Side-chain changes in a minibinder against the molybdopterin synthase sulfur carrier subunit

The target is the bacterial molybdopterin synthase sulfur carrier subunit: MLVNVKLYASFRTDRFAMESRHYPSETTIRDVVHELSLQEDELGTILVNSRRAGLHAHLADGDTLALFPVLSGG

The starting minibinder has this sequence: SAEPIKEAIYNAMEKLIDHGVQAGREAFRGIIKALEKFPKFQKLAEKFRAKLNALPPDISKKELEKIFLELFEEVERVASQ

This is the structural model for those sequences.
Amino acid sequence: MLVNVKLYASFRTDRFAMESRHYPSETTIRDVVHELSLQEDELGTILVNSRRAGLHAHLADGDTLALFPVLSGG
Amino acid sequence: SAEPIKEAIYNAMEKLIDHGVQAGREAFRGIIKALEKFPKFQKLAEKFRAKLNALPPDISKKELEKIFLELFEEVERVASQ
Repeated sequence: MLVNVKLYASFRTDRFAMESRHYPSETTIRDVVHELSLQEDELGTILVNSRRAGLHAHLADGDTLALFPVLSGG
Repeated sequence: SAEPIKEAIYNAMEKLIDHGVQAGREAFRGIIKALEKFPKFQKLAEKFRAKLNALPPDISKKELEKIFLELFEEVERVASQ
């Protein structure tokens, strides 16, 4: 399946801003986070198709996954 | 039809993260401008303009993020009608 992965802020560093990526069926958001070498404790808001999602959620073909780092202090 | 609005919200989230609350507030104006371009979203634009104008000067990053997340939900709700 194809997922449009969008990375924001520091997650883009040495990666990409947006990329369509191939994943097996039943791929979870956690699987993508680990594949991208992102740390779960750095992860803030997760959006699938502009709706909040959790690490356990499965992705579907054509989904847009947006990953934002945690908000640091002010 | 809602894609330009959603992109404005994504941009506002990034400004808030990278540059703090003041940049987030400025980007909030950008979201409202995007909503105002479409008749379907005029009432939503009025609602969130009122929220922007009522923001406390000491609003936290977390509180402003919550408003942007509400915007995603409301835009999707209106777009589906």

All structures and outcomes here are computed predictions, and none has been tested by experiment.

The starting binder serves as the baseline, and the first design puts glutamine in place of its Glu65, in helix 4. Predicted binding is much weaker. The glutamate hydrogen-bonds to target Thr45 and rests against target Leu71, whereas the glutamine variant cannot be placed on the target with confidence. The side chains are similar in size, which suggests that the charge or hydrogen-bonding pattern of the carboxylate matters.

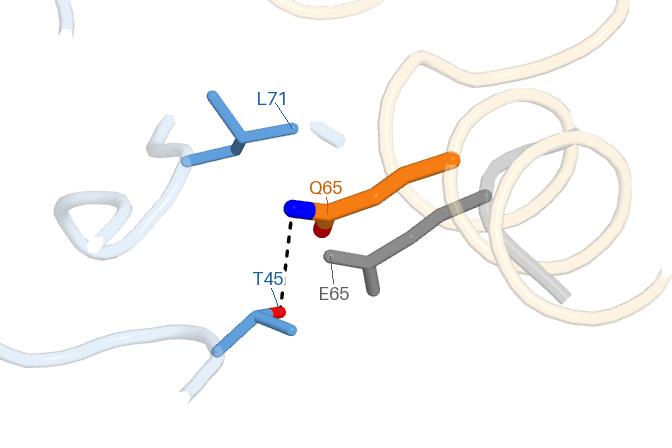
Glutamine (orange) in place of binder Glu65 (gray), with target Thr45 and Leu71 in blue. The close-ups each come from a single predicted structure, whose polar contacts are dashed; the text counts only contacts that most of the models share.

Glycine in place of binder Ile67, also in helix 4, comes out behind in the prediction. The isoleucine has no consistent contact with the target, yet without it the binding arrangement becomes uncertain. Contacts do not explain this, though a flexible glycine may destabilize the helix.

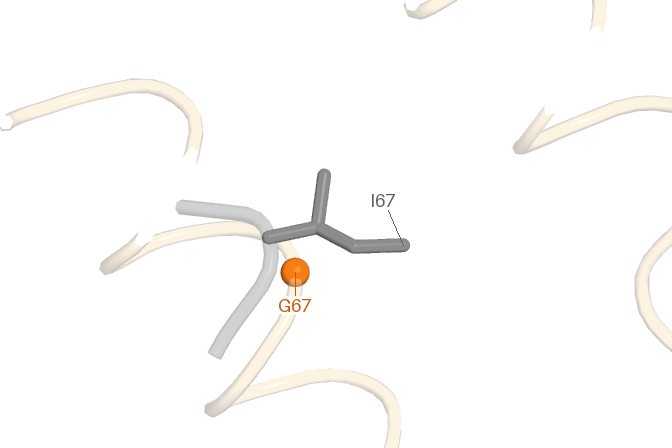
Glycine in place of binder Ile67, with no target residue near enough to be drawn.

With phenylalanine in place of Asp18, in binder helix 1, the modelled interface deteriorates sharply. The short aspartate lies against target Ala9, and the variant yields no reliable complex. A bulky ring may be hard to accommodate there.

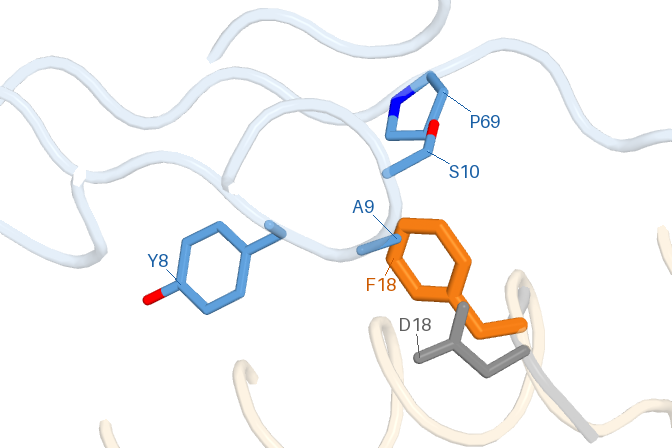
Phenylalanine in place of binder Asp18, overlaid on the baseline pose, with target Tyr8, Ala9, Ser10 and Pro69.

Tryptophan in place of binder Glu14, a turn earlier in helix 1, is predicted to be very damaging. The glutamate touches target Tyr8, hydrogen-bonds to the backbone of target Ala9 and forms a salt bridge with target Arg12. With tryptophan, no trustworthy placement emerges, plausibly because a large neutral ring cannot reproduce the carboxylate's polar interactions.

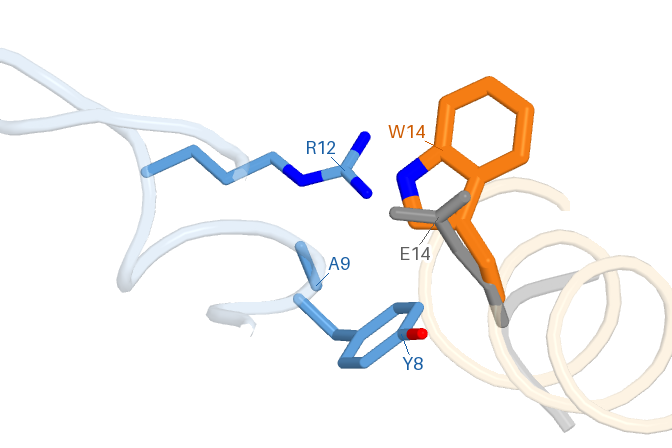
Tryptophan in place of binder Glu14, with target Tyr8, Ala9 and Arg12.

Asparagine in place of Glu76, in binder helix 4, comes out ahead in the prediction. The glutamate only grazes target Arg51, while asparagine settles against it and hydrogen-bonds to the backbone of target Ser50. An amide can donate a hydrogen bond where a carboxylate cannot, which may suit this loop. This design becomes the baseline.

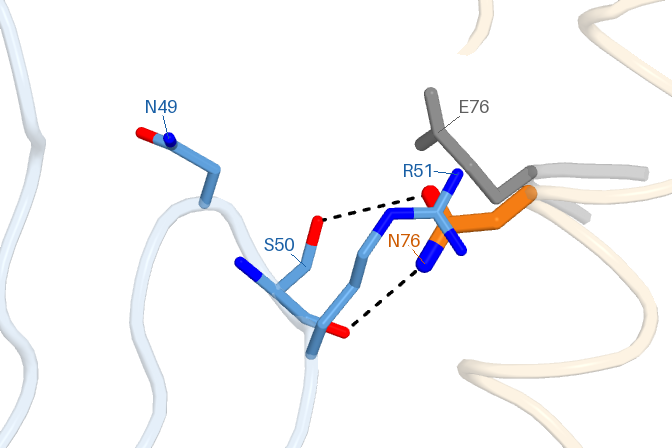
Asparagine in place of binder Glu76, with target Asn49, Ser50 and Arg51.

Lysine in place of binder Glu73, in the same helix, is computed to be highly unfavorable. Neither side chain keeps a steady hold on the target, so direct contacts leave the result unexplained. One possibility is that the new positive charge is repelled by nearby target Arg52.

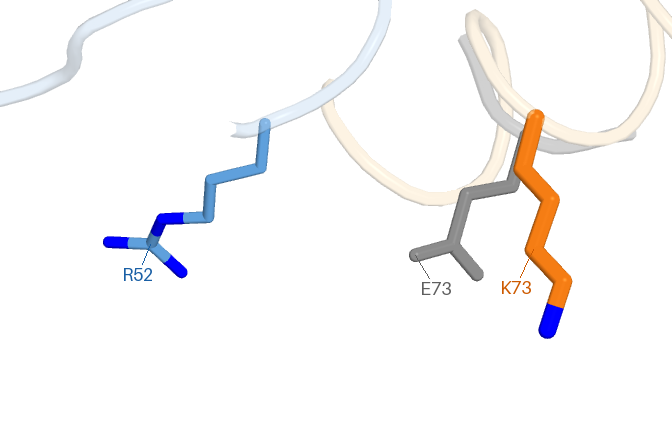
Lysine in place of binder Glu73, with target Arg52.

With arginine in place of Lys61, in binder helix 4, predicted binding is weaker. Lysine hydrogen-bonds to target Ser72, and arginine bonds to that residue's backbone. Elsewhere, binder Glu14 loses its packing against target Ala9, and binder Leu16 parts from target Leu71. The bulkier side chain may shift how the binder sits.

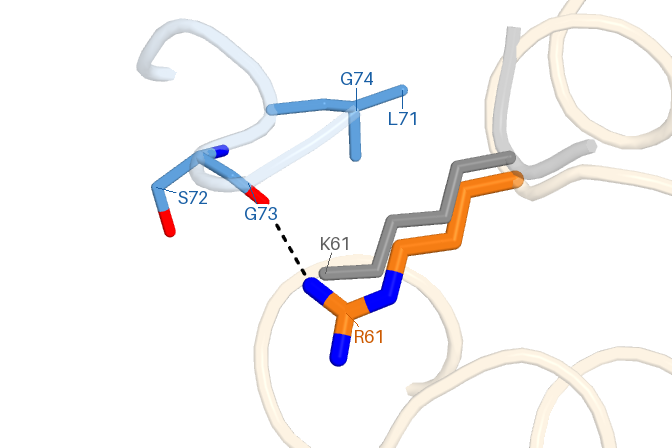
Arginine in place of binder Lys61, with target Leu71, Ser72, Gly73 and Gly74.

Phenylalanine in place of Leu16, in binder helix 1, comes out far behind in the prediction. The leucine makes a hydrophobic contact with target Leu71, but the variant has no dependable binding geometry. Both side chains are nonpolar, so the ring's size or shape is the likelier problem.

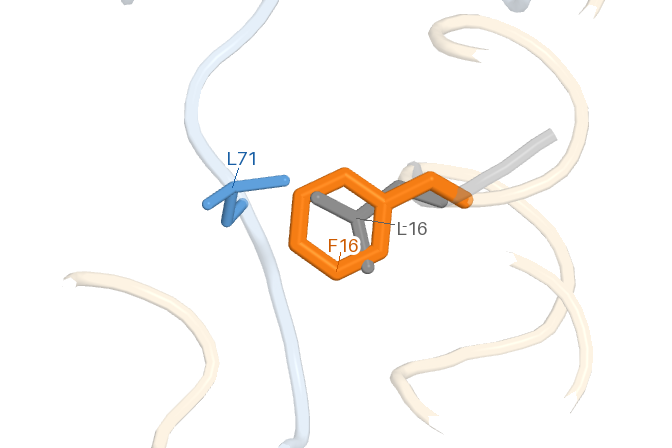
Phenylalanine in place of binder Leu16, with target Leu71.

The next design has phenylalanine in place of Met13, in binder helix 1, and the modelled interface deteriorates greatly. Methionine lies against target Thr45 and Phe68, whereas the ring keeps only Phe68. Binder Leu16 also loses target Leu71, and binder Lys61 loses its hydrogen bond to target Ser72. Staying in touch with Thr45 may be an important job of this position.

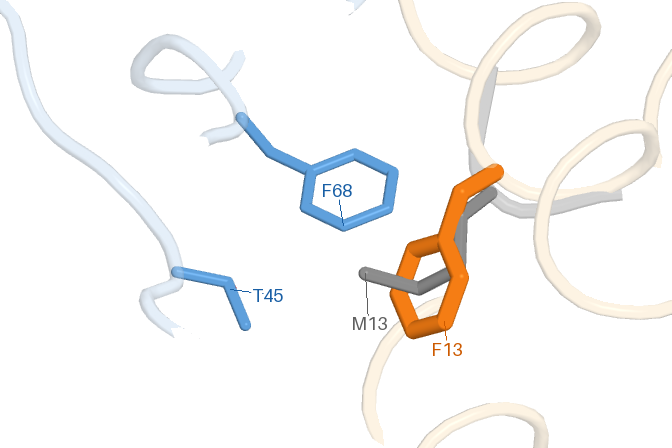
Phenylalanine in place of binder Met13, with target Thr45 and Phe68.

Asparagine in place of Tyr10, in binder helix 1, makes predicted binding much weaker. The tyrosine covers Tyr8, Leu47, Ala66 and Phe68 on the target's strands. Asparagine keeps Tyr8 and Phe68 and hydrogen-bonds to Tyr8, but gives up the rest. The packing of binder Glu14 against target Ala9, and of binder Leu16 against target Leu71, also disappears. Asparagine may be too short to engage this surface without disturbing other contacts.

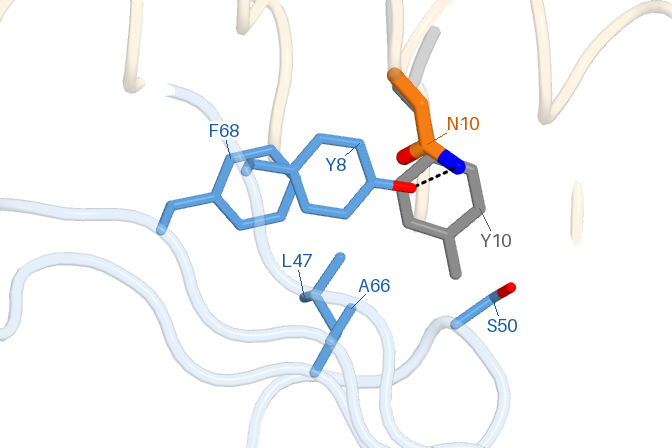
Asparagine in place of binder Tyr10, with target Tyr8, Leu47, Ala66 and Phe68.

Glutamate in place of the same binder Tyr10 is predicted to be tolerated, with no real gain or loss. Like asparagine, it touches target Tyr8 and Phe68, hydrogen-bonds to Tyr8 and loses Leu47 and Ala66. It also forms a salt bridge with target Lys6, which may offset the reduced packing. Binder Lys61 meanwhile loses its bond to target Ser72. The baseline keeps tyrosine.

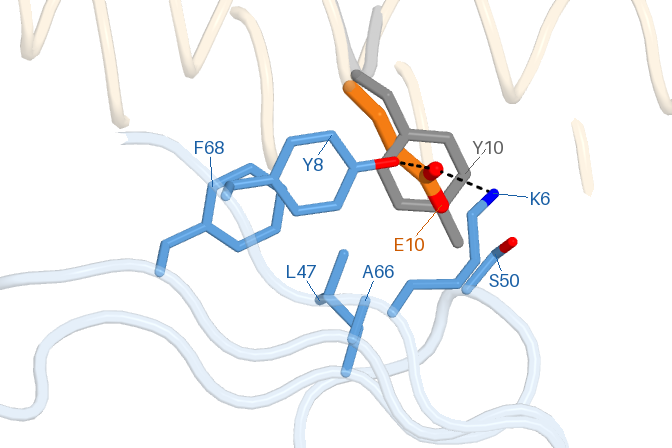
Glutamate in place of binder Tyr10, with target Lys6, Tyr8, Leu47 and Phe68.

With glycine in place of Lys61, in binder helix 4, the modelled interface improves. The hydrogen bond to target Ser72 disappears and glycine merely brushes target Leu71, so contacts alone do not account for the gain. Together with the arginine result, this suggests that a long, positive side chain is a burden beside the target's tail. Gly61 joins Asn76 in the baseline.

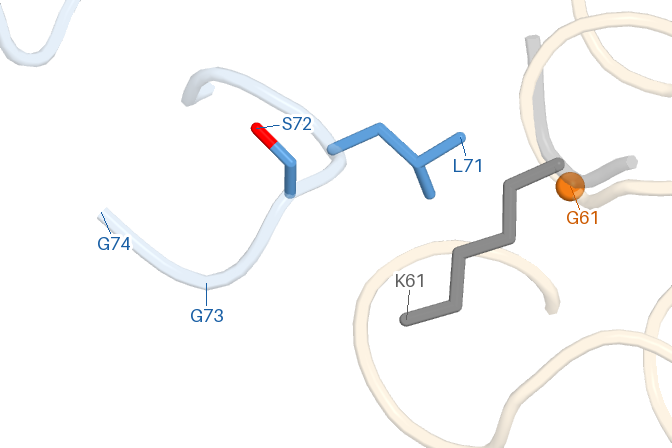
Glycine in place of binder Lys61, with target Leu71, Ser72, Gly73 and Gly74.

Proline in place of Ile17, in binder helix 1, is computed to be strongly unfavorable. Isoleucine sits against a hydrophobic patch of target Phe68, Pro69 and Leu71, and the variant has no convincing position on the target. Proline lacks the backbone amide hydrogen that a helix uses, so it probably distorts the helix as well as sacrificing packing.

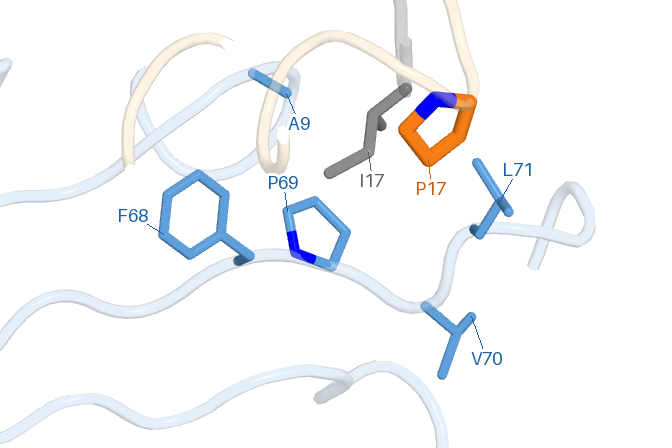
Proline in place of binder Ile17, overlaid on the baseline pose, with target Phe68, Pro69 and Leu71.

Leucine in place of Phe72, in binder helix 4, makes predicted binding stronger. Both side chains rest against target Leu47 and Ser50. Elsewhere, binder Glu7 loses a salt bridge with target Lys6, and binder Leu69 loses contact with target Arg52. The contacts do not explain the gain, although the smaller leucine may fit more comfortably. Leu72 is carried forward with Gly61 and Asn76.

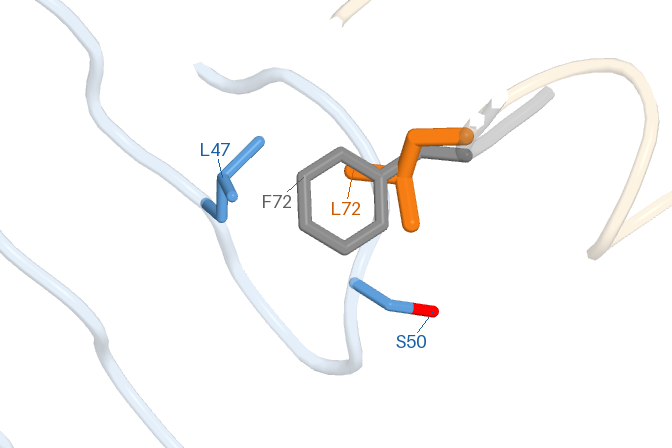
Leucine in place of binder Phe72, with target Leu47 and Ser50.

Glutamine in place of binder Tyr10 comes out level in the prediction. In this baseline the tyrosine touches target Tyr8, Leu47, Ser50 and Phe68, and glutamine retains all but Ser50. Binder Lys6 and Asn76 each lose a hydrogen bond to target Ser50, while binder Leu69 regains target Arg52. Glutamine and glutamate are both longer than asparagine, so reach may matter more here than aromaticity. Tyrosine stays.

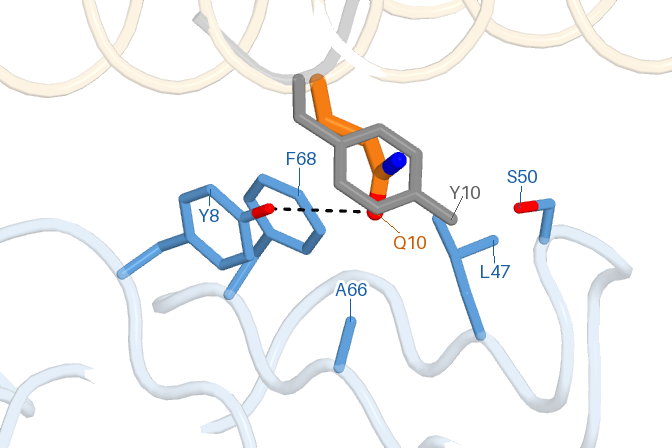
Glutamine in place of binder Tyr10, with target Tyr8, Leu47, Ser50 and Phe68.

With tyrosine in place of binder Met13, predicted binding is about the same. Tyrosine preserves the packing against target Thr45 and Phe68 and adds a hydrogen bond to Thr45. Phenylalanine, tried on an earlier baseline, loses Thr45, so the hydroxyl may be what makes a ring acceptable. The baseline retains methionine.

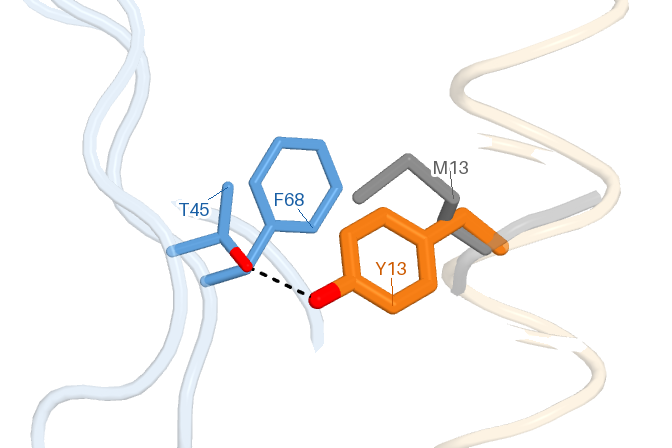
Tyrosine in place of binder Met13, with target Thr45 and Phe68.

Leucine in place of Lys62, in binder helix 4, is computed to be neutral. Lysine scarcely reaches target Leu71, whereas leucine lies against both Leu71 and Gly74. Extra packing near the end of the target chain seems to add little, and the change is not kept.

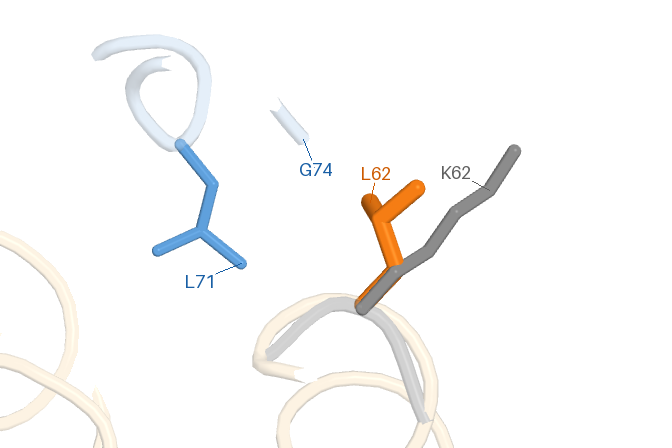
Leucine in place of binder Lys62, with target Leu71 and Gly74.

Phenylalanine in place of binder Asn76 is predicted to be damaging. The ring still contacts target Arg51 but cannot make asparagine's hydrogen bonds to target Ser50, including the one to its backbone. Binder Lys6 also loses its bond to Ser50, while binder Tyr10 gains one. This supports the idea that position 76 benefits from hydrogen bonding as well as packing, and asparagine remains.

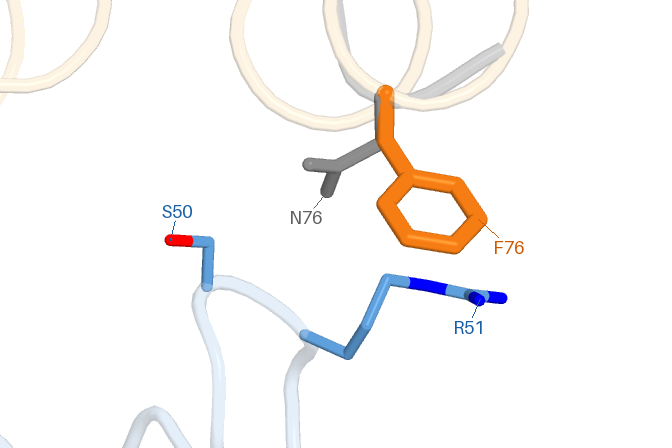
Phenylalanine in place of binder Asn76, with target Ser50 and Arg51.

Isoleucine in place of binder Leu16 leaves the modelled interface about as favorable as before. Either isomer touches target Leu71, and binder Lys62 now packs against that residue too. Given the phenylalanine result, this position appears to suit a medium-sized aliphatic side chain. Leucine is retained.

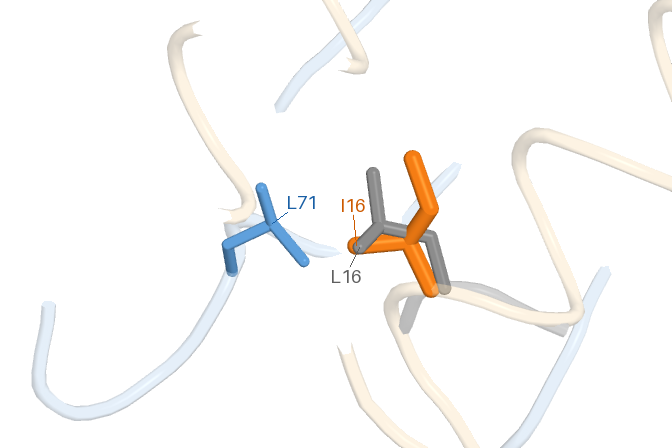
Isoleucine in place of binder Leu16, with target Leu71.

The best design overall has glycine in place of Lys61, leucine in place of Phe72 and asparagine in place of Glu76, and it comes out far ahead of the starting binder in the prediction, with a confidently modelled interface. Its sequence is: SAEPIKEAIYNAMEKLIDHGVQAGREAFRGIIKALEKFPKFQKLAEKFRAKLNALPPDISGKELEKIFLELLEEVNRVASQ

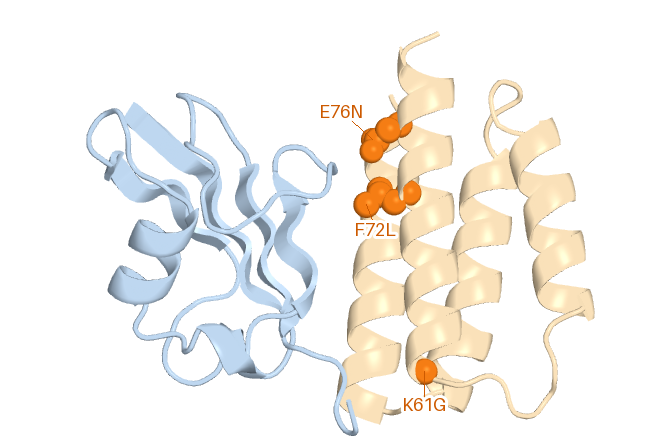
The whole final complex, with the target pale blue, the binder pale orange and the side chains that differ from the start as orange spheres.

Against this target, the predictions favor a binder whose helix 1 covers the surface around target Tyr8, Phe68 and Leu71. Binder position 10 appears to need reach, which tyrosine, glutamate and glutamine all supply. Position 13 does best with methionine or tyrosine, which touch both target Thr45 and Phe68. Aliphatic side chains suit binder positions 16 and 17, while binder Glu14 pairs with target Arg12 and the backbone of Ala9, with the small Asp18 alongside.

On helix 4, the predictions favor glutamate at 65 for target Thr45, leucine at 72 against target Leu47, and asparagine at 76 to hydrogen-bond with target Ser50. At binder position 61 they prefer glycine to a long, positive side chain. They disfavor phenylalanine at binder positions 13, 16, 18 and 76, tryptophan at 14, asparagine at 10, glutamine at 65 and proline at 17. They also disfavor glycine at 67 and lysine at 73, so even positions without steady target contact call for care.